# Mutating a minibinder against RPB7

The target is DNA-directed RNA polymerase II subunit RPB7 from Diacronema lutheri.

Target sequence: MFFHLTMEKTLVLSPKDLRRNIRSLLRSKLIKLVEGSCSRRYGYIIAITHIHNTEALQSSLGRICEGTGNVVFNVQYNAIVFKPFRNQVIDALVTDGVTKEGFFAKAGPLEMFISYKNMPSDMQFDDTAVPSHFTGDGGVKIEKDTCVRVKILNTRIDADGMHAVATLKEDYLGVI

Starting binder: MKTVKVAALDIRIEKGNAEEIVRKIFRENRDELDALGFDNEDEGEEAIVEFLEEKLRKIVGKADVTIDYYSEED

Predicted structure:
């Protein structure tokens, strides 16, 4: 699911960074730091849509740390984020590495695993062909770049990425 | 106890990987997104919905973007 959220980030500038275009520098640092990052609370940050023009940003003043000369800015911003949820139905593309245990599929930043146990019983693994794939009734194939509609069973979100386990085992799910 | 306004975007496309397409749209149209000007959260969100729906319709033909507001404890 996609969300438009208001968030905050503390940015630290060193004395070397303190120059005339602090506002532009803070914007660049914020984008570089948060866009494409992933957390359990916020999910995957797709894009910053707005940076709030706080008093500190307007005056180019932040909180000065004694001893180092670093300056701390608390920047408030809006962003579009993506968060996967249990029981969500999502469309994804099958990736490389289809095996007898199942296959992986991606939906943007989300990587999902679909175990053979989570496939309809008519799905059979065929390793006699190259590349290996699953086949089902009616000539249905699951191979790299096949589009599938799946339901998320559970999610795991950390700083390294977004992962889930998903199923095809319902009437409205499958190859699309 | 603090509540946070949350805007959920419901993105419906007939076909394709919406999550990747949306990521690509925002990445490739940064300048246009920046020009929309978002001093008001409610007005900014409608502008984002229109922007996203327009770009999606050019890529996939049939797309609808709607927004639902709700409150969430932080």
């Amino acid at each position: 699911m996609f969300f438009h959220l208001t968030m905050e980030k503390t940015l630290v500038l060193s004395p070397k960074d303190l120059r005339r275009n602090i506002r532009s520098l803070l914007r660049s640092k914020l984008i570089k730091l948060v866009e494409g990052s992933c957390s359990r609370r916020y999910g995957y940050i797709i894009a910053i849509t707005h940076i709030h023009n706080t008093e500190a940003l307007q005056s180019s003043l932040g909180r000065i740390c004694e001893g180092t000369g670093n300056v701390v800015f608390n920047v408030q911003y809006n962003a579009i984020v993506f968060k996967p949820f249990r029981n969500q139905v999502i469309d994804a593309l099958v990736t490389d590495g289809v095996t007898k245990e199942g296959f992986f599929a991606k939906a943007g930043p989300l990587e999902m695993f679909i175990s053979y146990k989570n496939m309809p019983s008519d799905m059979q693994f065929d390793d006699t062909a190259v590349p290996s794939h699953f086949t089902g009734d009616g000539g249905v194939k699951i191979e790299k770049d096949t589009c599938v509609r799946v339901k998320i069973l559970n999610t795991r979100i950390d700083a390294d990425g977004m992962h889930a386990v998903a199923t095809l085992k319902e009437d409205y799910l499958g190859v699309i | 106890m603090k509540t946070v306004k949350v805007a959920a975007l419901d993105i419906r496309i007939e076909k394709g990987n919406a999550e990747e397409i949306v990521r690509k749209i925002f990445r490739e149209n940064r300048d246009e997104l920046d020009a929309l000007g978002f001093d008001n959260e409610d007005e900014g969100e409608e502008a984002i919905v229109e922007f996203l729906e327009e770009k999606l319709r050019k890529i996939v033909g049939k797309a609808d973007v709607t927004i639902d507001y709700y409150s969430e404890e932080d």

All structures and binding outcomes here are computed; none comes from an experiment.

## Asp20 and Asn45

With aspartate in place of Glu20 and asparagine in place of Glu45, the binder performs much like the starting design in silico. The shorter Asp20, in the first helix, only grazes the target's Gly108. Asn45, in the third helix, keeps the hydrogen bond to target His4 but no longer packs against it. The starting design remains the incumbent.

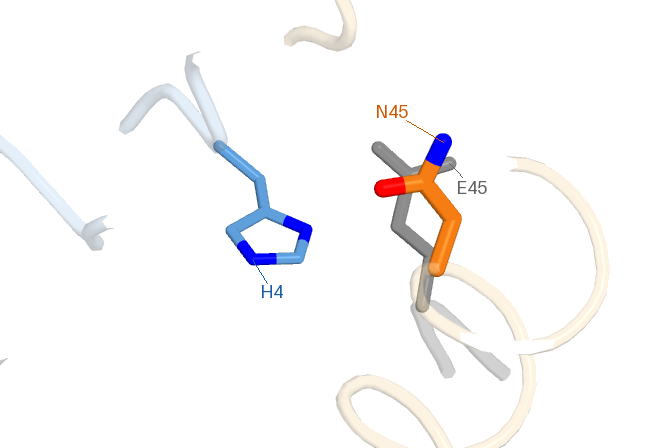
Asparagine in place of Glu45 beside target His4, with the old side chain gray, the new one orange and target residues blue. In every panel, a dashed line is a polar contact in that particular model; a bond that most other predictions lack is treated as absent in the text.

## His17 and Ser39

Histidine in place of Asn17 and serine in place of Asp39, both in loops, leave predicted binding about level. His17 trades a hydrogen bond to the target's Lys106 backbone and packing on Ala107 for contact with Leu93, while Ser39 merely brushes target His50. Neither mutation is kept.

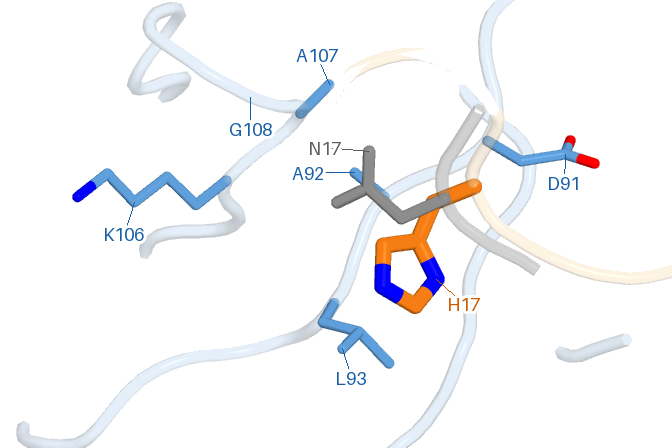
Histidine in place of Asn17, with target Leu93, Lys106 and Ala107.

## Asp37 and Gln41

Aspartate in place of Gly37, with glutamine in place of Glu41, makes no appreciable difference in silico. Neither original residue has a steady partner on the target; Asp37 finds none either, and Gln41 just reaches target His50. The incumbent stands.

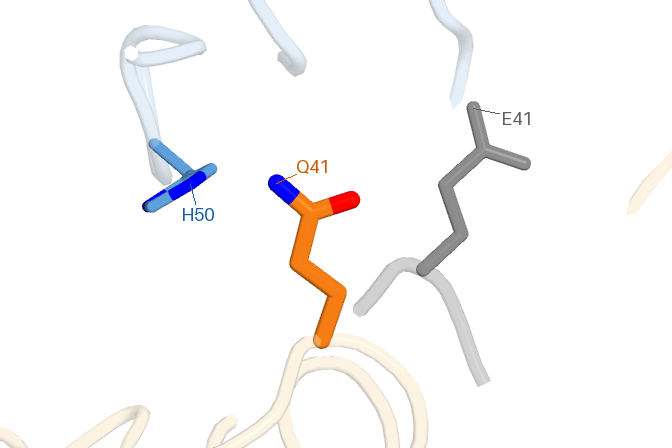
Glutamine in place of Glu41 near target His50, with the old binder laid onto the new pose.

## Lys19

Lysine in place of Glu19 gives a far poorer predicted binder, which cannot be placed reliably on the target. In the incumbent, Glu19 lies against the target's Phe2, Phe82, Ile90 and Ala107. These are nonpolar, so no salt bridge is at stake; more likely the site accommodates a long, positively charged side chain badly.

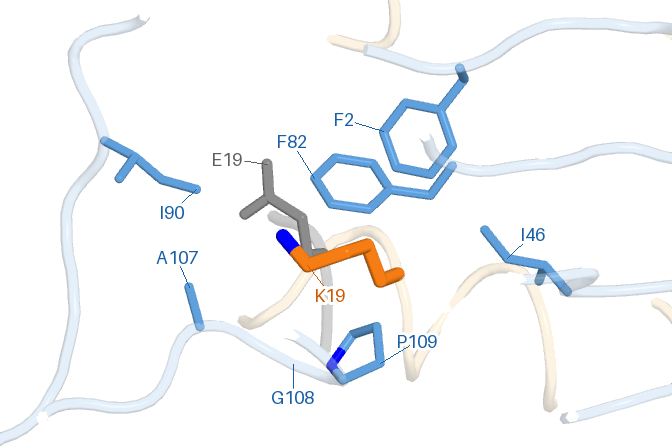
Lysine in place of Glu19, with target Phe2, Phe82, Ile90 and Ala107.

## Tyr20 and Val23

The variant with tyrosine in place of Glu20 and valine in place of Arg23 underperforms badly in silico, and its pose is uncertain. The incumbent's Arg23 reaches the target's Tyr44, Ile46 and Pro109, and its Glu20 rests on Gly108. Valine may be too short, or tyrosine too bulky, but the effects cannot be separated.

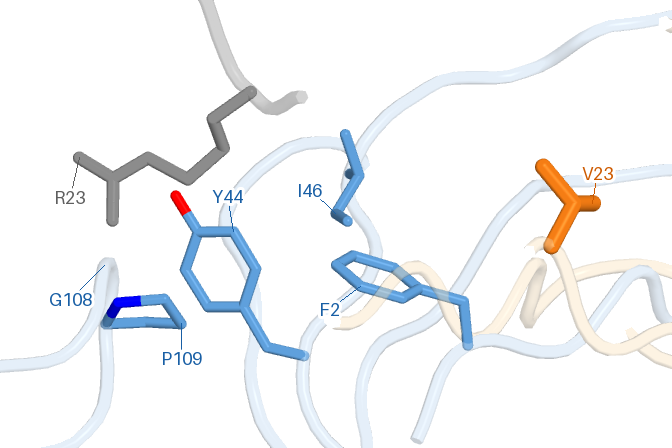
Valine in place of Arg23 near target Tyr44, Ile46 and Pro109, with the variant laid onto the earlier design's pose.

## Pro7, Arg19 and Leu22

Proline in place of Ala7, arginine in place of Glu19 and leucine in place of Val22 are together expected to hurt severely. With no dependable pose, I can only list suspects. Proline lacks an amide hydrogen and could disrupt the first strand's backbone pairing with target His4. Arginine again puts a positive charge at position 19, and leucine adds bulk where Val22 meets target Phe2.

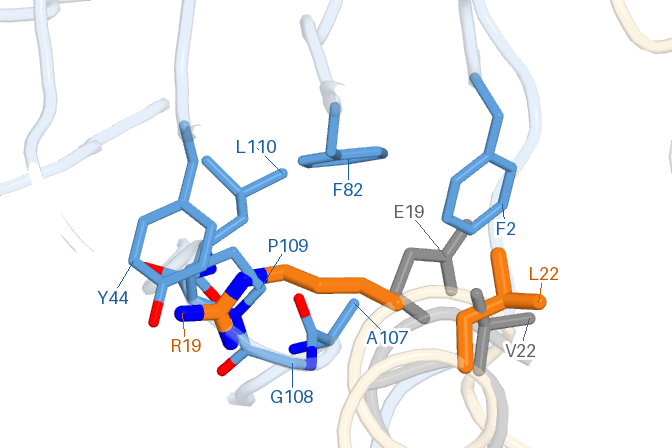
Arginine in place of Glu19 and leucine in place of Val22 near target Phe2 and Phe82, with the variant laid onto the earlier design's pose.

## Gln7

Glutamine in place of Ala7 yields a poorer predicted binder and is dropped. The backbone hydrogen bond to target His4 survives, but the binder's nearby Leu9 loses its packing on the target's Phe3, His4 and Ile80. The strand may sit less snugly, though the contacts do not show why.

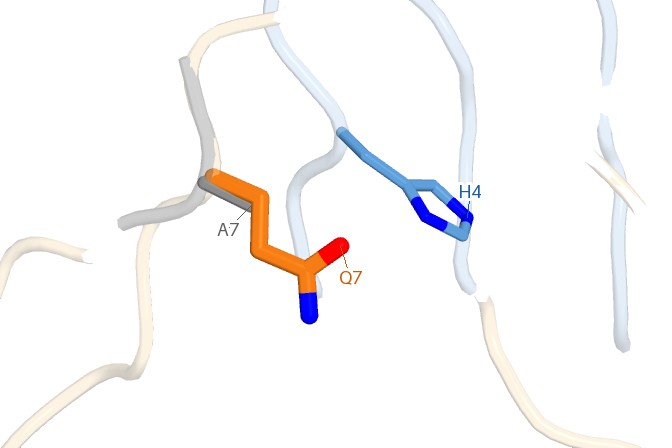
Glutamine in place of Ala7, beside target His4.

## Asp23 and Arg48

Aspartate in place of Arg23, combined with arginine in place of Ile48, underperforms by a wide margin in silico and leaves no trustworthy pose. Aspartate may fall short of the target's Tyr44 and Ile46, while arginine brings a charge to where Ile48, in the third helix, packs on target Thr49. Either could be responsible, and the starting design is still the incumbent.

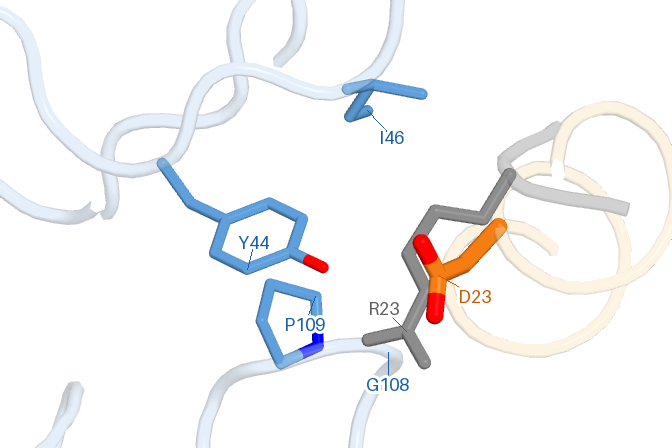
Aspartate in place of Arg23, with target Tyr44, Ile46 and Pro109.

## Val18, Val19 and Glu23

Valine in place of Ala18, valine in place of Glu19 and glutamate in place of Arg23 make a far better predicted binder, which becomes the incumbent. Val18 packs on target Phe2, which alanine scarcely reached. Val19 keeps the target's Phe2 and Phe82 and exchanges Ile90 and Ala107 for Gly108 and Pro109. Glu23 gives up Pro109 but stays against Tyr44 and Ile46, adding a hydrogen bond to Tyr44.

The preceding loop also engages: the backbones of binder Glu14 and Gly16 hydrogen-bond to target Arg149 and Asp91, respectively, and Lys15 packs on Ile176. Binder Leu9 and Phe26 shed some packing. Replacing a charge with valine on a hydrophobic patch makes chemical sense, but the credit belongs to the three mutations jointly.

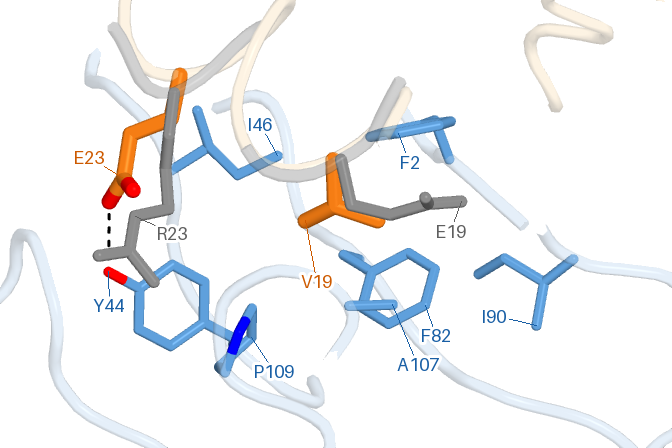
Valine in place of Glu19 and glutamate in place of Arg23, with target Phe2, Tyr44, Ile46 and Phe82.

## Tyr7 and Val8

Tyrosine in place of Ala7 and valine in place of Ala8 are roughly neutral in silico and are not adopted. Tyr7 preserves the backbone bond to target His4, Val8 packs on Phe3 as alanine did, and binder Leu9 regains Phe3 and His4. Size alone therefore seems unlikely to explain the earlier result with Gln7.

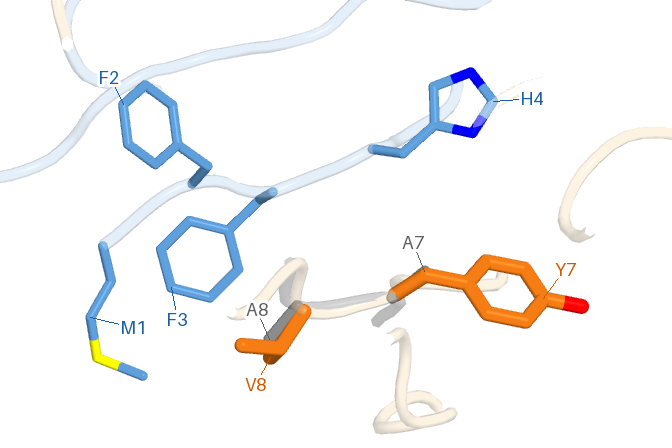
Tyrosine in place of Ala7 and valine in place of Ala8, with target Phe3 and His4.

## Leu38, Ala45 and Gln74

Predicted binding hardly moves with leucine in place of Phe38, alanine in place of Glu45 and glutamine in place of Asp74. Leu38 stays on target Thr49 and swaps packing on His50 for a backbone hydrogen bond. Ala45 touches target His4 without hydrogen bonding, and Gln74 forfeits the terminal salt bridge to target Arg41. Those lost polar contacts look dispensable in this combination. The incumbent is unchanged.

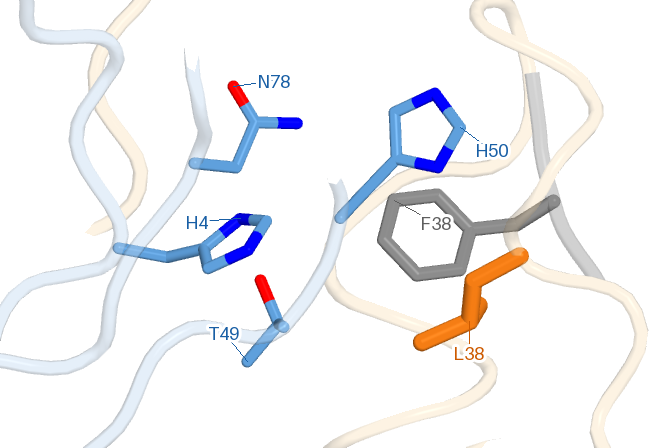
Leucine in place of Phe38, with target Thr49 and His50.

## Asp20 and Phe44

With aspartate in place of Glu20 and phenylalanine in place of Gly44, the variant outperforms the incumbent in silico and replaces it. Gly44, in the third helix, had no steady contact, whereas the new ring lies against the target's His4, Thr49, His50 and Asn78. Asp20 again only skims Gly108. Binder Phe26 picks up Thr49 as Phe38 releases it, and Asp34 gains a salt bridge to target Arg23. The ring may be filling vacant space, although neither mutation is tested alone.

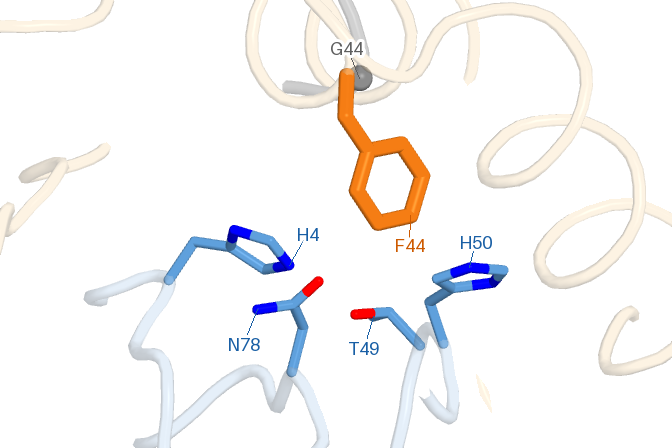
Phenylalanine in place of Gly44, with target His4, Thr49, His50 and Asn78.

## Gln41

Glutamine in place of Glu41, now on its own, is expected to help and is carried forward. Glutamate had no steady partner, but the amide hydrogen-bonds to target Asn78. Binder Phe38 gains target His52 and Leu9 regains His4, while the new salt bridge to target Arg23 disappears. The same mutation made no difference earlier alongside Asp37, so its value appears to depend on context, perhaps on Phe44 one helical turn away.

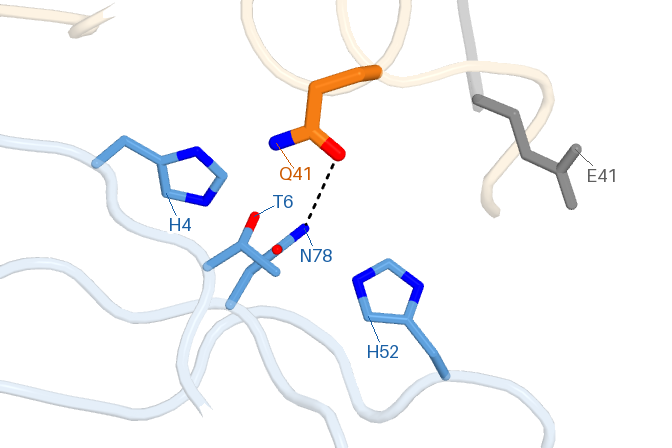
Glutamine in place of Glu41 near target His52 and Asn78, with the old binder laid onto the new pose.

## Pro18

Proline in place of Val18 matches the incumbent in silico without displacing it. The ring still packs on target Phe2, and proline is often tolerated at the start of a helix. The preceding loop exchanges hydrogen bonds to the target's Arg149 and Gly108 for packing on Cys147 and Ile90.

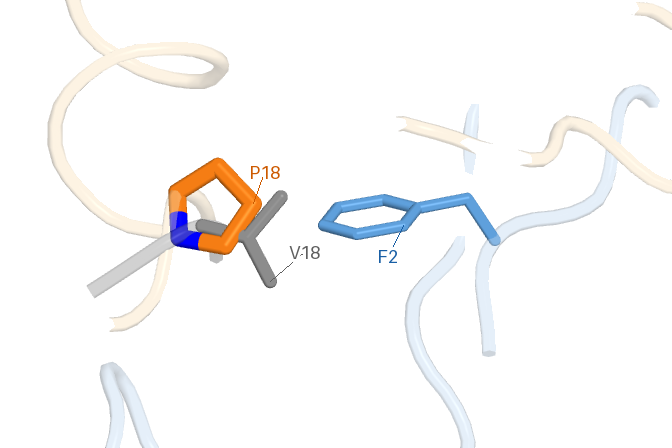
Proline in place of Val18, against target Phe2.

## Met45

Methionine in place of Glu45 underperforms in silico and is set aside. It packs on target His4 but loses the hydrogen bond, and binder Leu9 slips off His4. Alanine also lacked that bond without evident cost, albeit with other mutations in an earlier design, so poor fit of the longer nonpolar side chain may contribute.

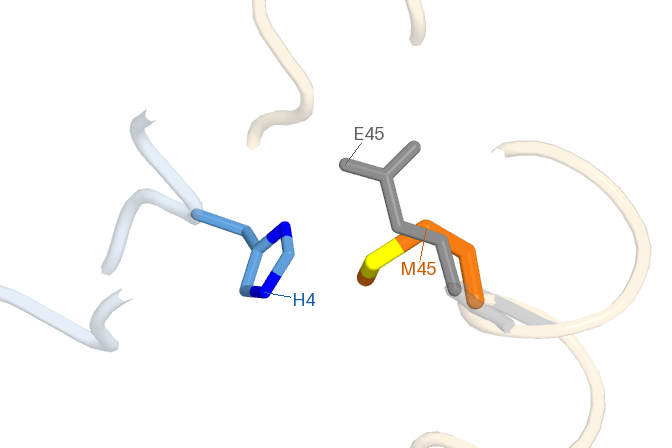
Methionine in place of Glu45, beside target His4.

## Gln48

Glutamine in place of Ile48 is expected to hurt, so the incumbent stays. Isoleucine packs on target Thr49, whereas glutamine makes only glancing contact with His4, Thr49 and Ile80, and binder Leu9 again loses His4. A branched hydrophobic side chain probably fills this space better than a flexible polar one.

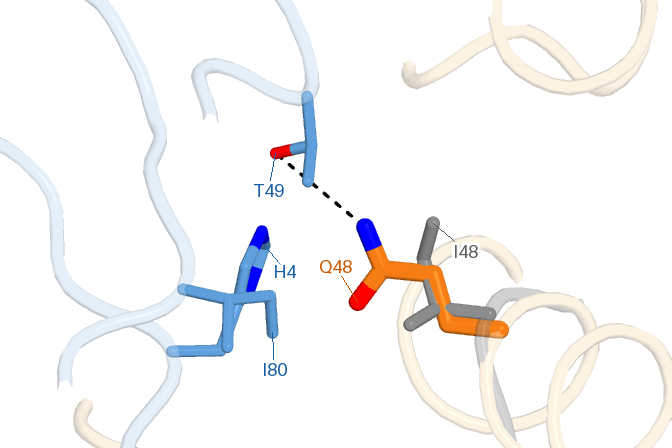
Glutamine in place of Ile48, with target His4, Thr49 and Ile80.

## The best design and what the target favors

The best design carries Val18, Val19, Asp20, Glu23, Gln41 and Phe44. It is a far better predicted binder than the start, with a confidently modelled interface.

Final binder: MKTVKVAALDIRIEKGNVVDIVEKIFRENRDELDALGFDNQDEFEEAIVEFLEEKLRKIVGKADVTIDYYSEED

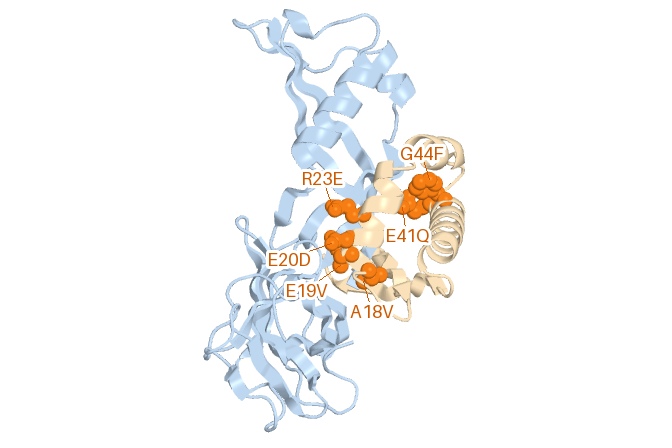
The whole final complex, with the target pale blue, the binder pale orange and side chains that differ from the start as orange spheres.

The predictions favor a binder strand whose backbone, at positions 7 and 9, pairs with the target's His4 and Phe2. Nonpolar side chains at binder positions 9, 11, 18, 19 and 22 gather around Phe2, with valine at 19 and valine or proline at 18. Glutamate at 23 suits target Tyr44, and either acidic residue is tolerated at 20.

Along the third helix, the favored arrangement is an amide at 41 for target Asn78, an aromatic ring at 44 against His4, Thr49 and His50, glutamate at 45 beside His4, and isoleucine at 48 on Thr49.

The predictions argue against lysine at 19, glutamine at 7 or 48, and methionine at 45. Proline at 7, arginine at 19 or 48, tyrosine at 20, leucine at 22, and valine or aspartate at 23 also warrant caution, though they fare badly only in combinations where the blame cannot be assigned.